Biochemist: The target is an aspartyl/asparaginyl beta-hydroxylase domain-containing protein from Alphaproteobacteria: DPRTHYSTPIWMIWQQMLRPLMDGITAQYGYASCEYSKIMLARLSAGAVIDRHIDGAGSNLVTHKVHVPLQTNPGAVFYIDDEERHLEVGRAYEVNNIAPHGVQNTGDEDRIHLIFEFFDAAQ

The starting nanobody, numbered sequentially, is: DVQLVESGGGSVQAGGSLRLSCAASGKNFRIYIAGWFRQAPGKEREGVAAGIFSTGSTYYADSVKGRFTVSLDNAENTVYLQMNSLKPEDTALYYCAALAVPSDGDVSESEADYWGQGTQVTVSS

The predicted pose of the binder on its target:
């Protein structure tokens, strides 16, 4: 149940300050009651790889997972269902967390993404 | 490991200005998301201002819009809160907070935030 994520200390404290950004990203989905269940920073160091996987059970099946690149480089590449994509600062990307995916960073800088999850609370 | 230290608090007359600083230190640490919170005696802690500095997104509480500005000096790894036109209602203990991720290993993720110990701002009428 995505609503259990509302009890995390980070979301309870930070949501007022971060919600305007997130609402701006998620407005295109047209949900009547868009709610956010998770927020984190994710780092992939220069030269590192996250092997192909599918995200684990729980709320991942009912939420949308969004990446907002904060620091990146051309060598940071996502692989989703055999497609390659570099995610750029200044955009937000929904990542299909139930499809096989991986990422590598062949560049010389760490890759930092803000990751959050959202869902339609009216459902 | 990440350490946040606030400074710049003090006493000032209404209408005055103060600039708070929040220096972050730690090996391979860079601030991407940070904000300021405050707590007055007998009140709940509230968010004052925040930024996602690489994208330019900012948040300000309605009570401080137009008077306070949050910013980041990347070279000094320091977050600032410029507070102008201060009012007695701004009197509070001000905290800096940031979202951070461990810098060790090839892959790191974190839902944790980090907090300073606070700096007192007192605005007299």
């Amino acid at each position: 149940d995505p609503r259990t994520h509302y009890s995390t200390p980070i979301w309870m404290i930070w949501q007022q300050m971060l919600r305007p950004l997130m609402d701006g990203i998620t407005a295109q989905y047209g949900y009547a009651s868009c709610e956010y269940s998770k927020i984190m920073l994710a780092r992939l160091s220069a030269g590192a790889v996250i092997d192909r996987h599918i995200d684990g059970a729980g709320s991942n099946l009912v939420t949308h997972k969004v990446h907002v690149p904060l620091q990146t480089n051309p060598g940071a590449v996502f692989y989703i269902d055999d497609e390659e994509r570099h995610l750029e600062v200044g955009r937000a990307y929904e990542v299909n967390n139930i499809a096989p995916h991986g990422v590598q960073n062949t560049g010389d800088e760490d890759r930092i993404h803000l990751i959050f999850e959202f869902f339609d609370a009216a459902q | 490991d990440v350490q946040l230290v606030e400074s710049g608090g003090g006493s000032v007359q209404a209408g005055g200005s103060l600039r708070l600083s929040c220096a972050a230190s730690g090996k391979n640490f860079r601030i991407y998301i940070a904000g300021w919170f405050r707590q007055a005696p007998g009140k709940e802690r509230e968010g004052v201002a925040a930024g996602i500095f690489s994208t330019g997104s900012t948040y300000y509480a309605d009570s401080v819009k137009g008077r306070f500005t949050v910013s980041l000096d990347n070279a000094e790894n320091t977050v600032y809160l410029q507070m102008n036109s201060l009012k007695p209602e701004d009197t509070a203990l001000y905290y800096c907070a940031a979202l951070a991720v461990p810098s060790d290993g090839d892959v790191s993720e974190s839902e944790a935030d980090y907090w300073g110990q606070g700096t007192q701002v007192t605005v007299s009428s």

Structural biologist: The structures and binding effects are all predictions, so experiments might show something different.

Biochemist: What happens with leucine 99 to arginine and serine 108 to valine, in the binder's CDR3?

Structural biologist: Predicted affinity is about the same, so the starting design remains the parent. Arg99 keeps leucine's contacts with target Trp14 and Leu41, plausibly through its long aliphatic stem, and hydrogen bonds to the backbone of target Ile39. Val108 retains the backbone pairing with target Arg43 but lacks the hydroxyl that bonds to it.

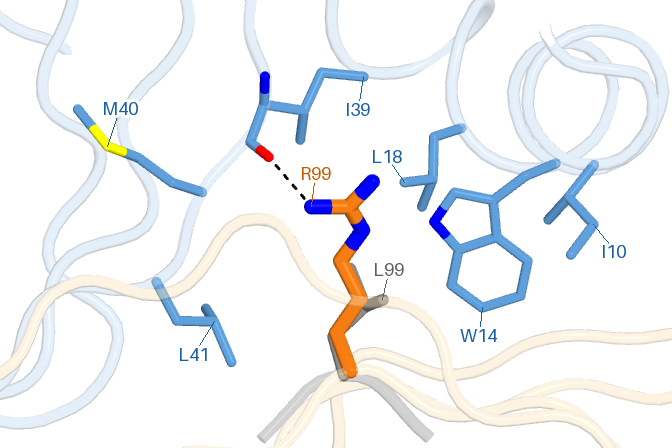
Leucine 99 to arginine near target Trp14, Ile39 and Leu41, with the old side chain gray, the new one orange and target residues blue. Here and below, any dashes link polar atoms that lie close in one sampled model; some don't hold up in repeat predictions, and the text doesn't count them.

Biochemist: And isoleucine 52 to tyrosine with aspartate 113 to valine?

Structural biologist: That design is predicted to bind more weakly and is dropped. In CDR2, the larger Tyr52 leaves target Leu70 and reaches Leu21 and the Met17 backbone. Val113 touches target Ile10 and Trp14 but cannot make aspartate's hydrogen bond to that tryptophan. Either loss could be responsible.

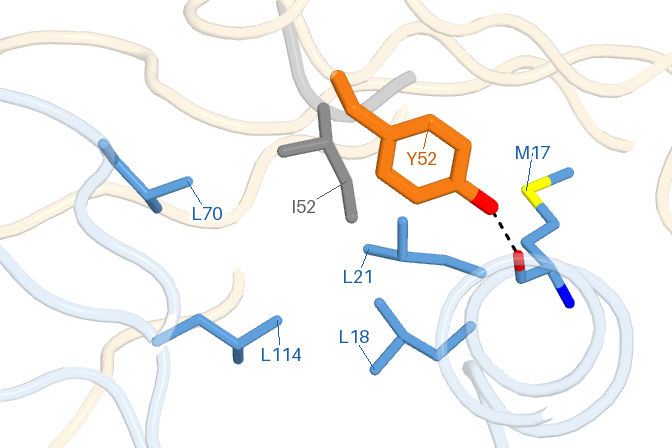
Isoleucine 52 to tyrosine among target Met17, Leu18, Leu21 and Leu70.

Biochemist: What about threonine 55 to arginine, aspartate 106 to tyrosine and glutamate 109 to serine?

Structural biologist: They are predicted to be tolerated without gain, and the parent stays. Arg55 adds contacts with target Val68, Gly90 and the Arg91 backbone, while the short Ser109 largely loses touch with target Met40 and Ala42. Tyr106 holds target Ser45 just as aspartate does, because those bonds use the binder's main chain.

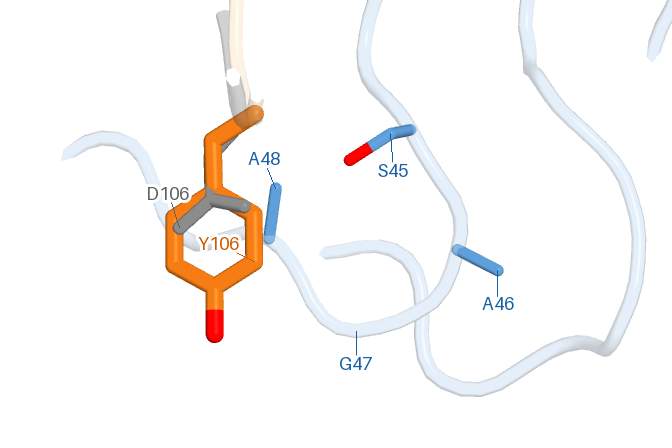
Aspartate 106 to tyrosine beside target Ser45 and Ala48.

Biochemist: How do isoleucine 33 to lysine, alanine 100 to aspartate and serine 108 to phenylalanine fare?

Structural biologist: The calculation strongly disfavors them, so none is kept. The binder cannot be placed reliably, leaving its new contacts unknown. In the parent, Ile33 of CDR1 lies against target Trp14, Leu70 and Leu114, where burying a charge could be costly, but the other edits may contribute too.

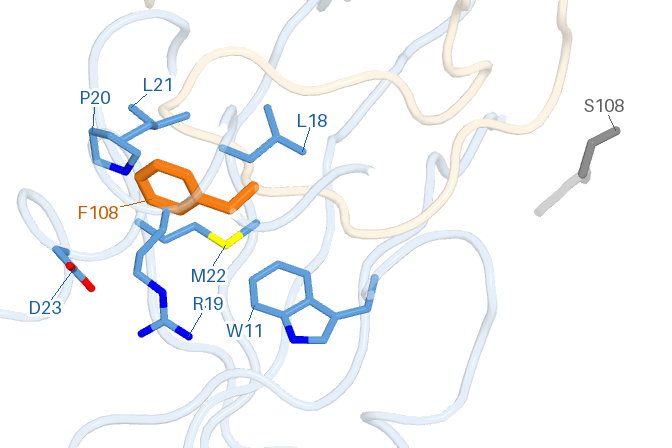
Serine 108 to phenylalanine, with the variant laid onto the parent's pose and target residues including Trp11, Leu18 and Leu21 drawn.

Biochemist: Take serine 54 to tryptophan, aspartate 106 to glutamate and alanine 112 to tryptophan.

Structural biologist: Predicted affinity decreases, and the parent stands. Trp54 rests on target Leu70 but gives up serine's hydrogen bond to its backbone. Glu106 keeps the old contacts. Trp112 newly reaches target Trp11, Trp14, Leu18 and Ile39, while binder Leu99 loses target Trp14, so the added bulk may displace existing packing.

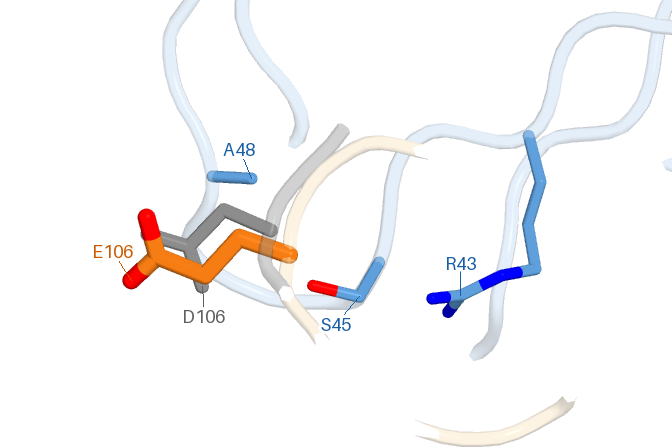
Aspartate 106 to glutamate near target Arg43, Ser45 and Ala48.

Biochemist: What of serine 57 to arginine and serine 103 to aspartate?

Structural biologist: The pair is expected to neither help nor hurt and is left out. Arg57 gains a contact with target Leu21. Asp103 bonds to target Arg43 through its backbone, as serine does, and forms no salt bridge despite the complementary charge.

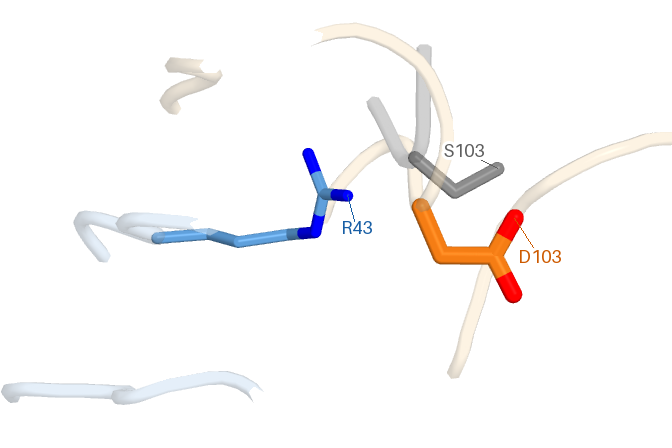
Serine 103 to aspartate beside target Arg43.

Biochemist: And serine 103 to leucine, aspartate 106 to glutamate and glutamate 109 to arginine?

Structural biologist: This design is predicted to bind more tightly and becomes the parent. Leu103 keeps the backbone bond to target Arg43 and now lies against that residue, whose stem offers nonpolar surface. Glu106 preserves the bonds to target Ser45, and Arg109 still covers target Met40 and Ala42 despite the charge reversal. Binder Tyr59 also gains target Leu18 and Leu21. Extra packing may explain the gain, though no edit is isolated.

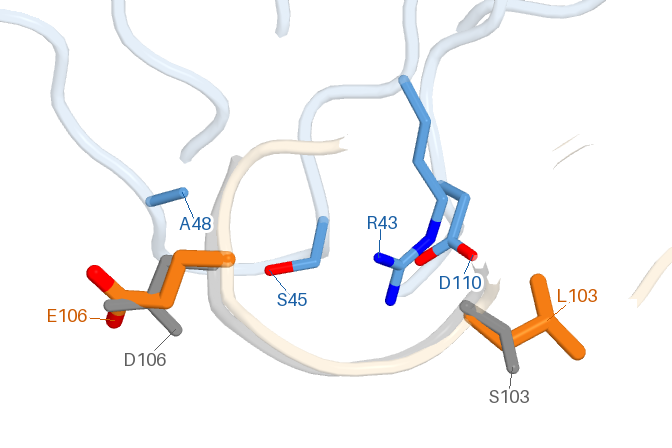
Aspartate 106 to glutamate and serine 103 to leucine near target Arg43, Ser45 and Ala48.

Biochemist: What do alanine 50 to valine and serine 108 to threonine do?

Structural biologist: Predicted affinity increases, and both are carried forward. In CDR2, Val50 extends alanine's contact with target Met17 to Trp14 on the same helical face. Thr108 adds a methyl group while keeping both the hydroxyl bond and the backbone pairing with target Arg43. These small enlargements plausibly fill space without crowding.

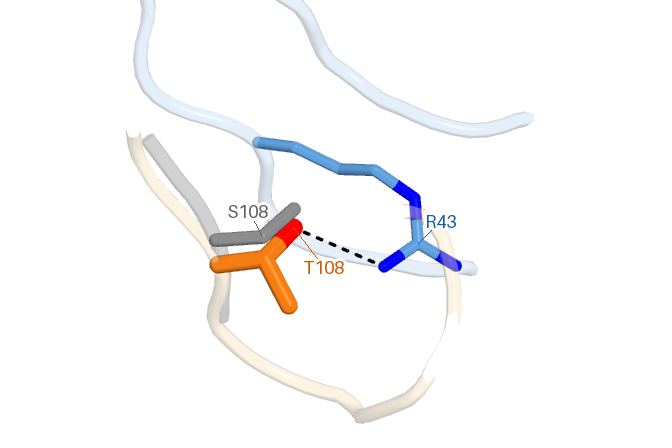
Serine 108 to threonine beside target Arg43.

Biochemist: How about serine 110 to valine with glutamate 111 to alanine?

Structural biologist: The calculation shows no clear preference, so the parent is unchanged. The backbone pairing with target Leu41 passes from binder position 110 to Ala111, and Val110 moves onto target Met40 and Ala42. The loop seems to slip in register. Binder Asp104 gains a salt bridge with target Arg43, but binder Ile33 loses some packing.

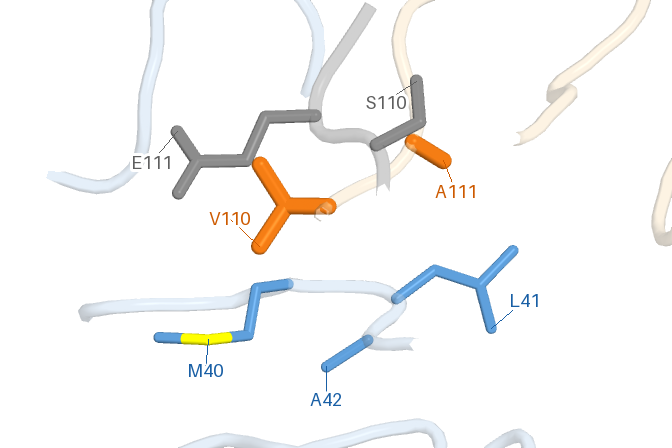
Glutamate 111 to alanine and serine 110 to valine by target Met40, Leu41 and Ala42, with the old binder laid onto the new pose.

Biochemist: And tyrosine 32 to valine with serine 110 to valine?

Structural biologist: Together they are predicted to be advantageous, giving a new parent. Val32 gives up tyrosine's hydrogen bond to target Gln71, keeps Ile112 and gains Leu41. Here Val110 retains its backbone pairing with target Leu41 and also presses against it, so both valines meet the same hydrophobic residue. Binder Arg30 gains a salt bridge with target Asp110, although it also nears the positive target Arg43. The credit cannot be divided between the edits.

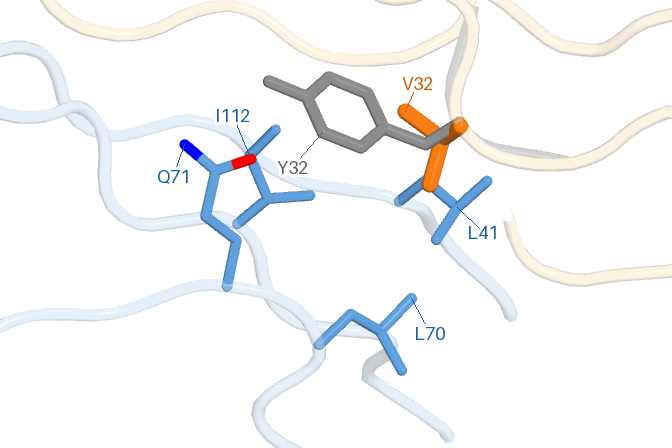
Tyrosine 32 to valine among target Leu41, Leu70, Gln71 and Ile112.

Biochemist: What follows from arginine 30 to lysine and valine 107 to phenylalanine?

Structural biologist: Predicted affinity holds level, and neither is adopted. Lys30 touches target Ile112, shedding both the salt bridge and the nearby like charge, changes that may offset each other. Phe107 keeps valine's contact with target Ile50 and adds Ala42.

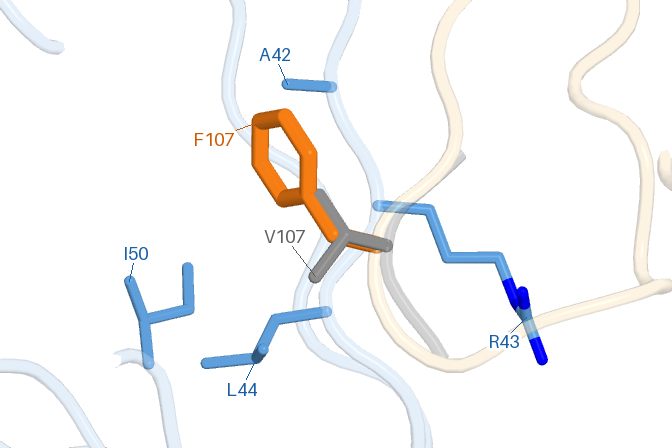
Valine 107 to phenylalanine near target Ala42 and Ile50.

Biochemist: Consider proline 102 to leucine, leucine 103 to serine and aspartate 113 to lysine.

Structural biologist: They are expected to hurt badly and are discarded. None of these positions keeps a stable contact: 102 and 103 release target Arg43, and 113 leaves target Ile10 and Trp14, hydrogen bond included. Framework Phe37 of the binder also loses target Trp14. Removing proline's rigidity while reversing a charge may unsettle CDR3 at both ends.

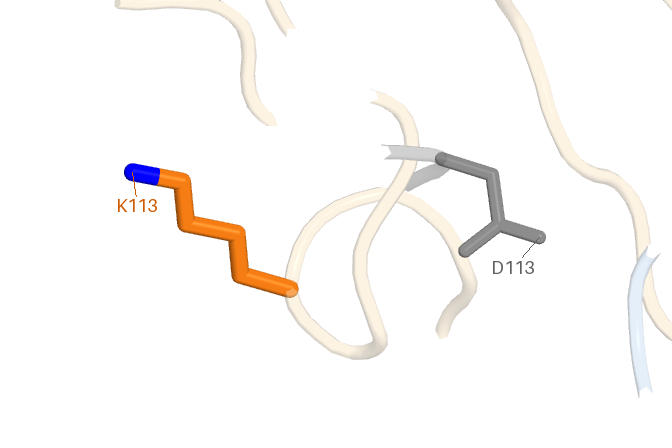
Aspartate 113 to lysine, with the old binder laid onto the new pose and no target residue close enough to draw.

Biochemist: What about valine 107 to isoleucine and threonine 108 to asparagine?

Structural biologist: This design is predicted to bind about as tightly as the parent, which stays. Ile107 touches target Leu44 as well as Ile50, and the polar Asn108 reproduces threonine's bonding to target Arg43. Against that, binder Pro102 and Leu103 lose their backbone bonds to the arginine.

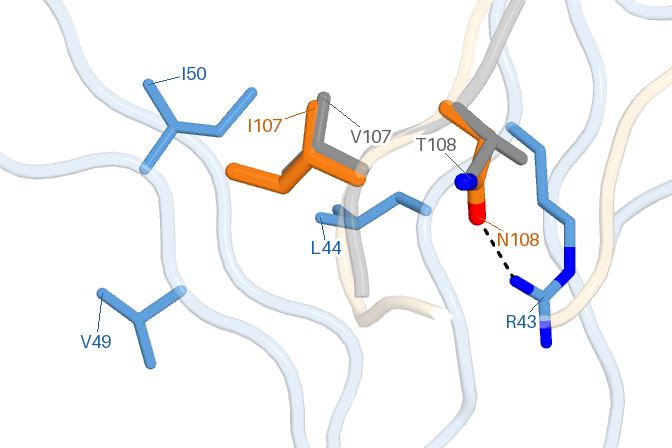
Threonine 108 to asparagine and valine 107 to isoleucine near target Arg43, Leu44 and Ile50.

Biochemist: And proline 102 to aspartate, leucine 103 to phenylalanine and valine 110 to proline?

Structural biologist: The set is disfavored by the calculation and is not kept. Asp102 retains its backbone bond to target Arg43, whereas Phe103 retains only the packing. Pro110, which has no amide hydrogen to donate, loses both pairing and packing with target Leu41. Binder Arg30 also loses its salt bridge, and little appears to compensate.

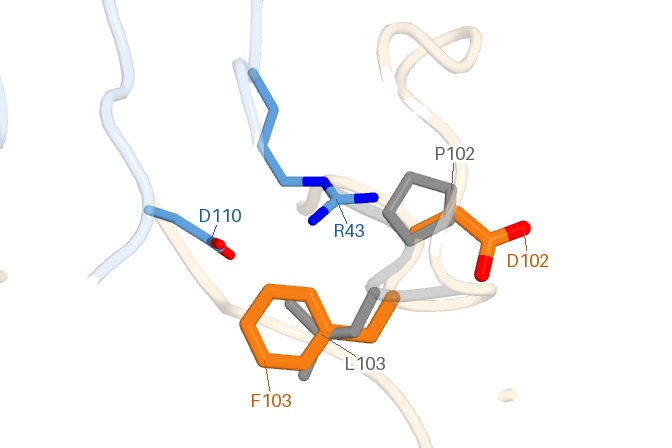
Leucine 103 to phenylalanine and proline 102 to aspartate near target Arg43 and Asp110.

Biochemist: How do serine 54 to aspartate and threonine 55 to valine compare?

Structural biologist: They are predicted to be tolerated, with no gain to carry forward. Asp54 loses the hydrogen bond to the backbone of target Leu70, while Val55 sits on that leucine as threonine does. Serine's bond therefore seems dispensable, at least alongside this valine.

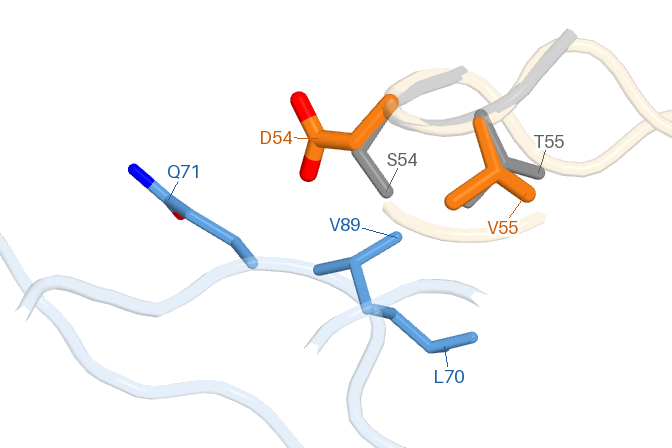
Threonine 55 to valine and serine 54 to aspartate by target Leu70, Gln71 and Val89.

Biochemist: What happens with leucine 103 to valine and glycine 105 to serine?

Structural biologist: Little changes in predicted affinity, so the parent remains. Val103 still leans on target Arg43, though without the backbone bond. Ser105 keeps glycine's backbone bond to the same arginine, suggesting there is room for a small side chain.

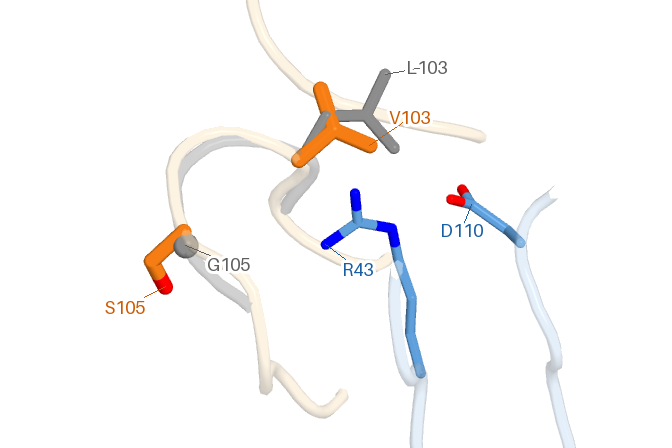
Leucine 103 to valine and glycine 105 to serine near target Arg43 and Asp110.

Biochemist: And valine 107 to aspartate with valine 110 to proline?

Structural biologist: The combination is predicted to be neutral and is not adopted. Pro110 again loses target Leu41. Asp107, however, trades packing against target Ile50 for a salt bridge with Arg43 and hydrogen bonds to Ser45. These may make up for the proline, which would explain the difference from the earlier Pro110 design.

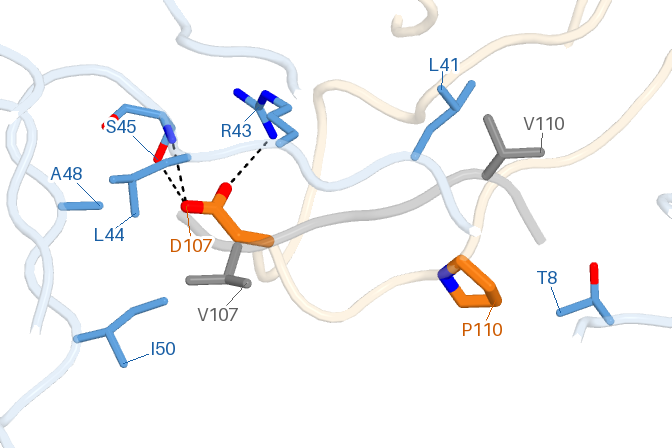
Valine 107 to aspartate and valine 110 to proline with target Leu41, Arg43, Ser45 and Ile50.

Biochemist: What of aspartate 104 to histidine and glutamate 111 to aspartate?

Structural biologist: They are expected to make little difference, and the parent is retained. Neither residue at binder position 104 engages the target consistently, and either acid at 111 only grazes target Ile10.

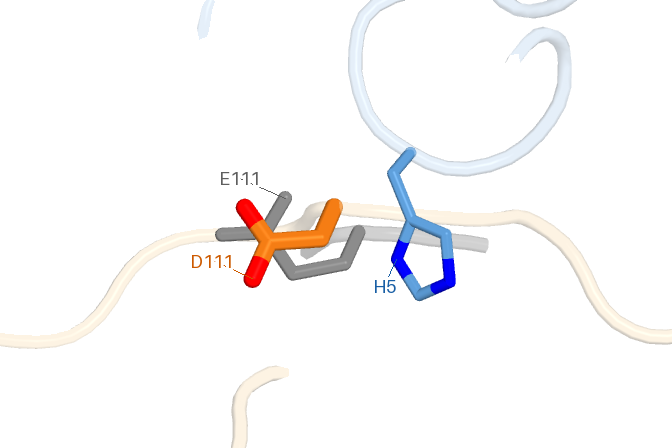
Glutamate 111 to aspartate with target His5.

Biochemist: Which design comes out best overall?

Structural biologist: The one carrying Val32, Val50, Leu103, Glu106, Thr108, Arg109 and Val110. It has a confidently modelled interface and is predicted to bind far more tightly than the start: DVQLVESGGGSVQAGGSLRLSCAASGKNFRIVIAGWFRQAPGKEREGVAVGIFSTGSTYYADSVKGRFTVSLDNAENTVYLQMNSLKPEDTALYYCAALAVPLDGEVTRVEADYWGQGTQVTVSS

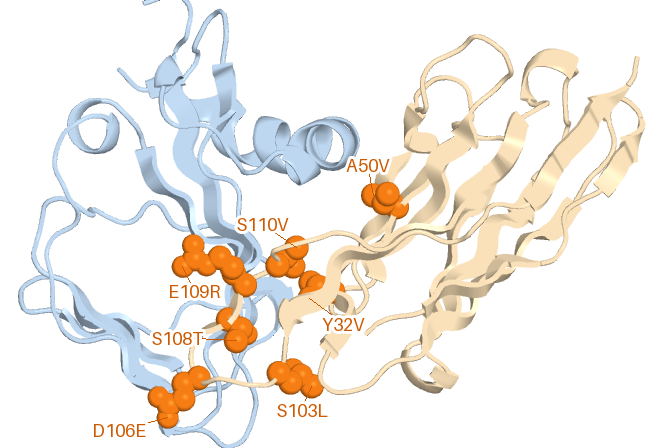
The whole complex, with the target pale blue, the binder pale orange and side chains that differ from the start as orange spheres.

Biochemist: So what does this target want from a binder?

Structural biologist: The predictions favor a CDR3 whose backbone at 106, 108 and 110 pairs with target Ser45, Arg43 and Leu41. They favor a small polar side chain at binder position 108, aliphatic packing at 103, and valines at 32 and 110 against target Leu41. Binder positions 106, 107 and 109 accept varied chemistry.

They also favor hydrophobic cover for the target's helical face around Trp14, Met17 and Leu18, supplied by binder Ile33, Phe37, Val50, Tyr59 and Leu99. Binder Asp113 adds a hydrogen bond to target Trp14, and binder Ile52 covers target Leu70.

The warnings all come from combined edits, but the predictions argue against a charge at 33, large aromatics at 52, 54, 108 or 112, replacing Pro102 or Asp113, and proline at 110 without compensating contacts.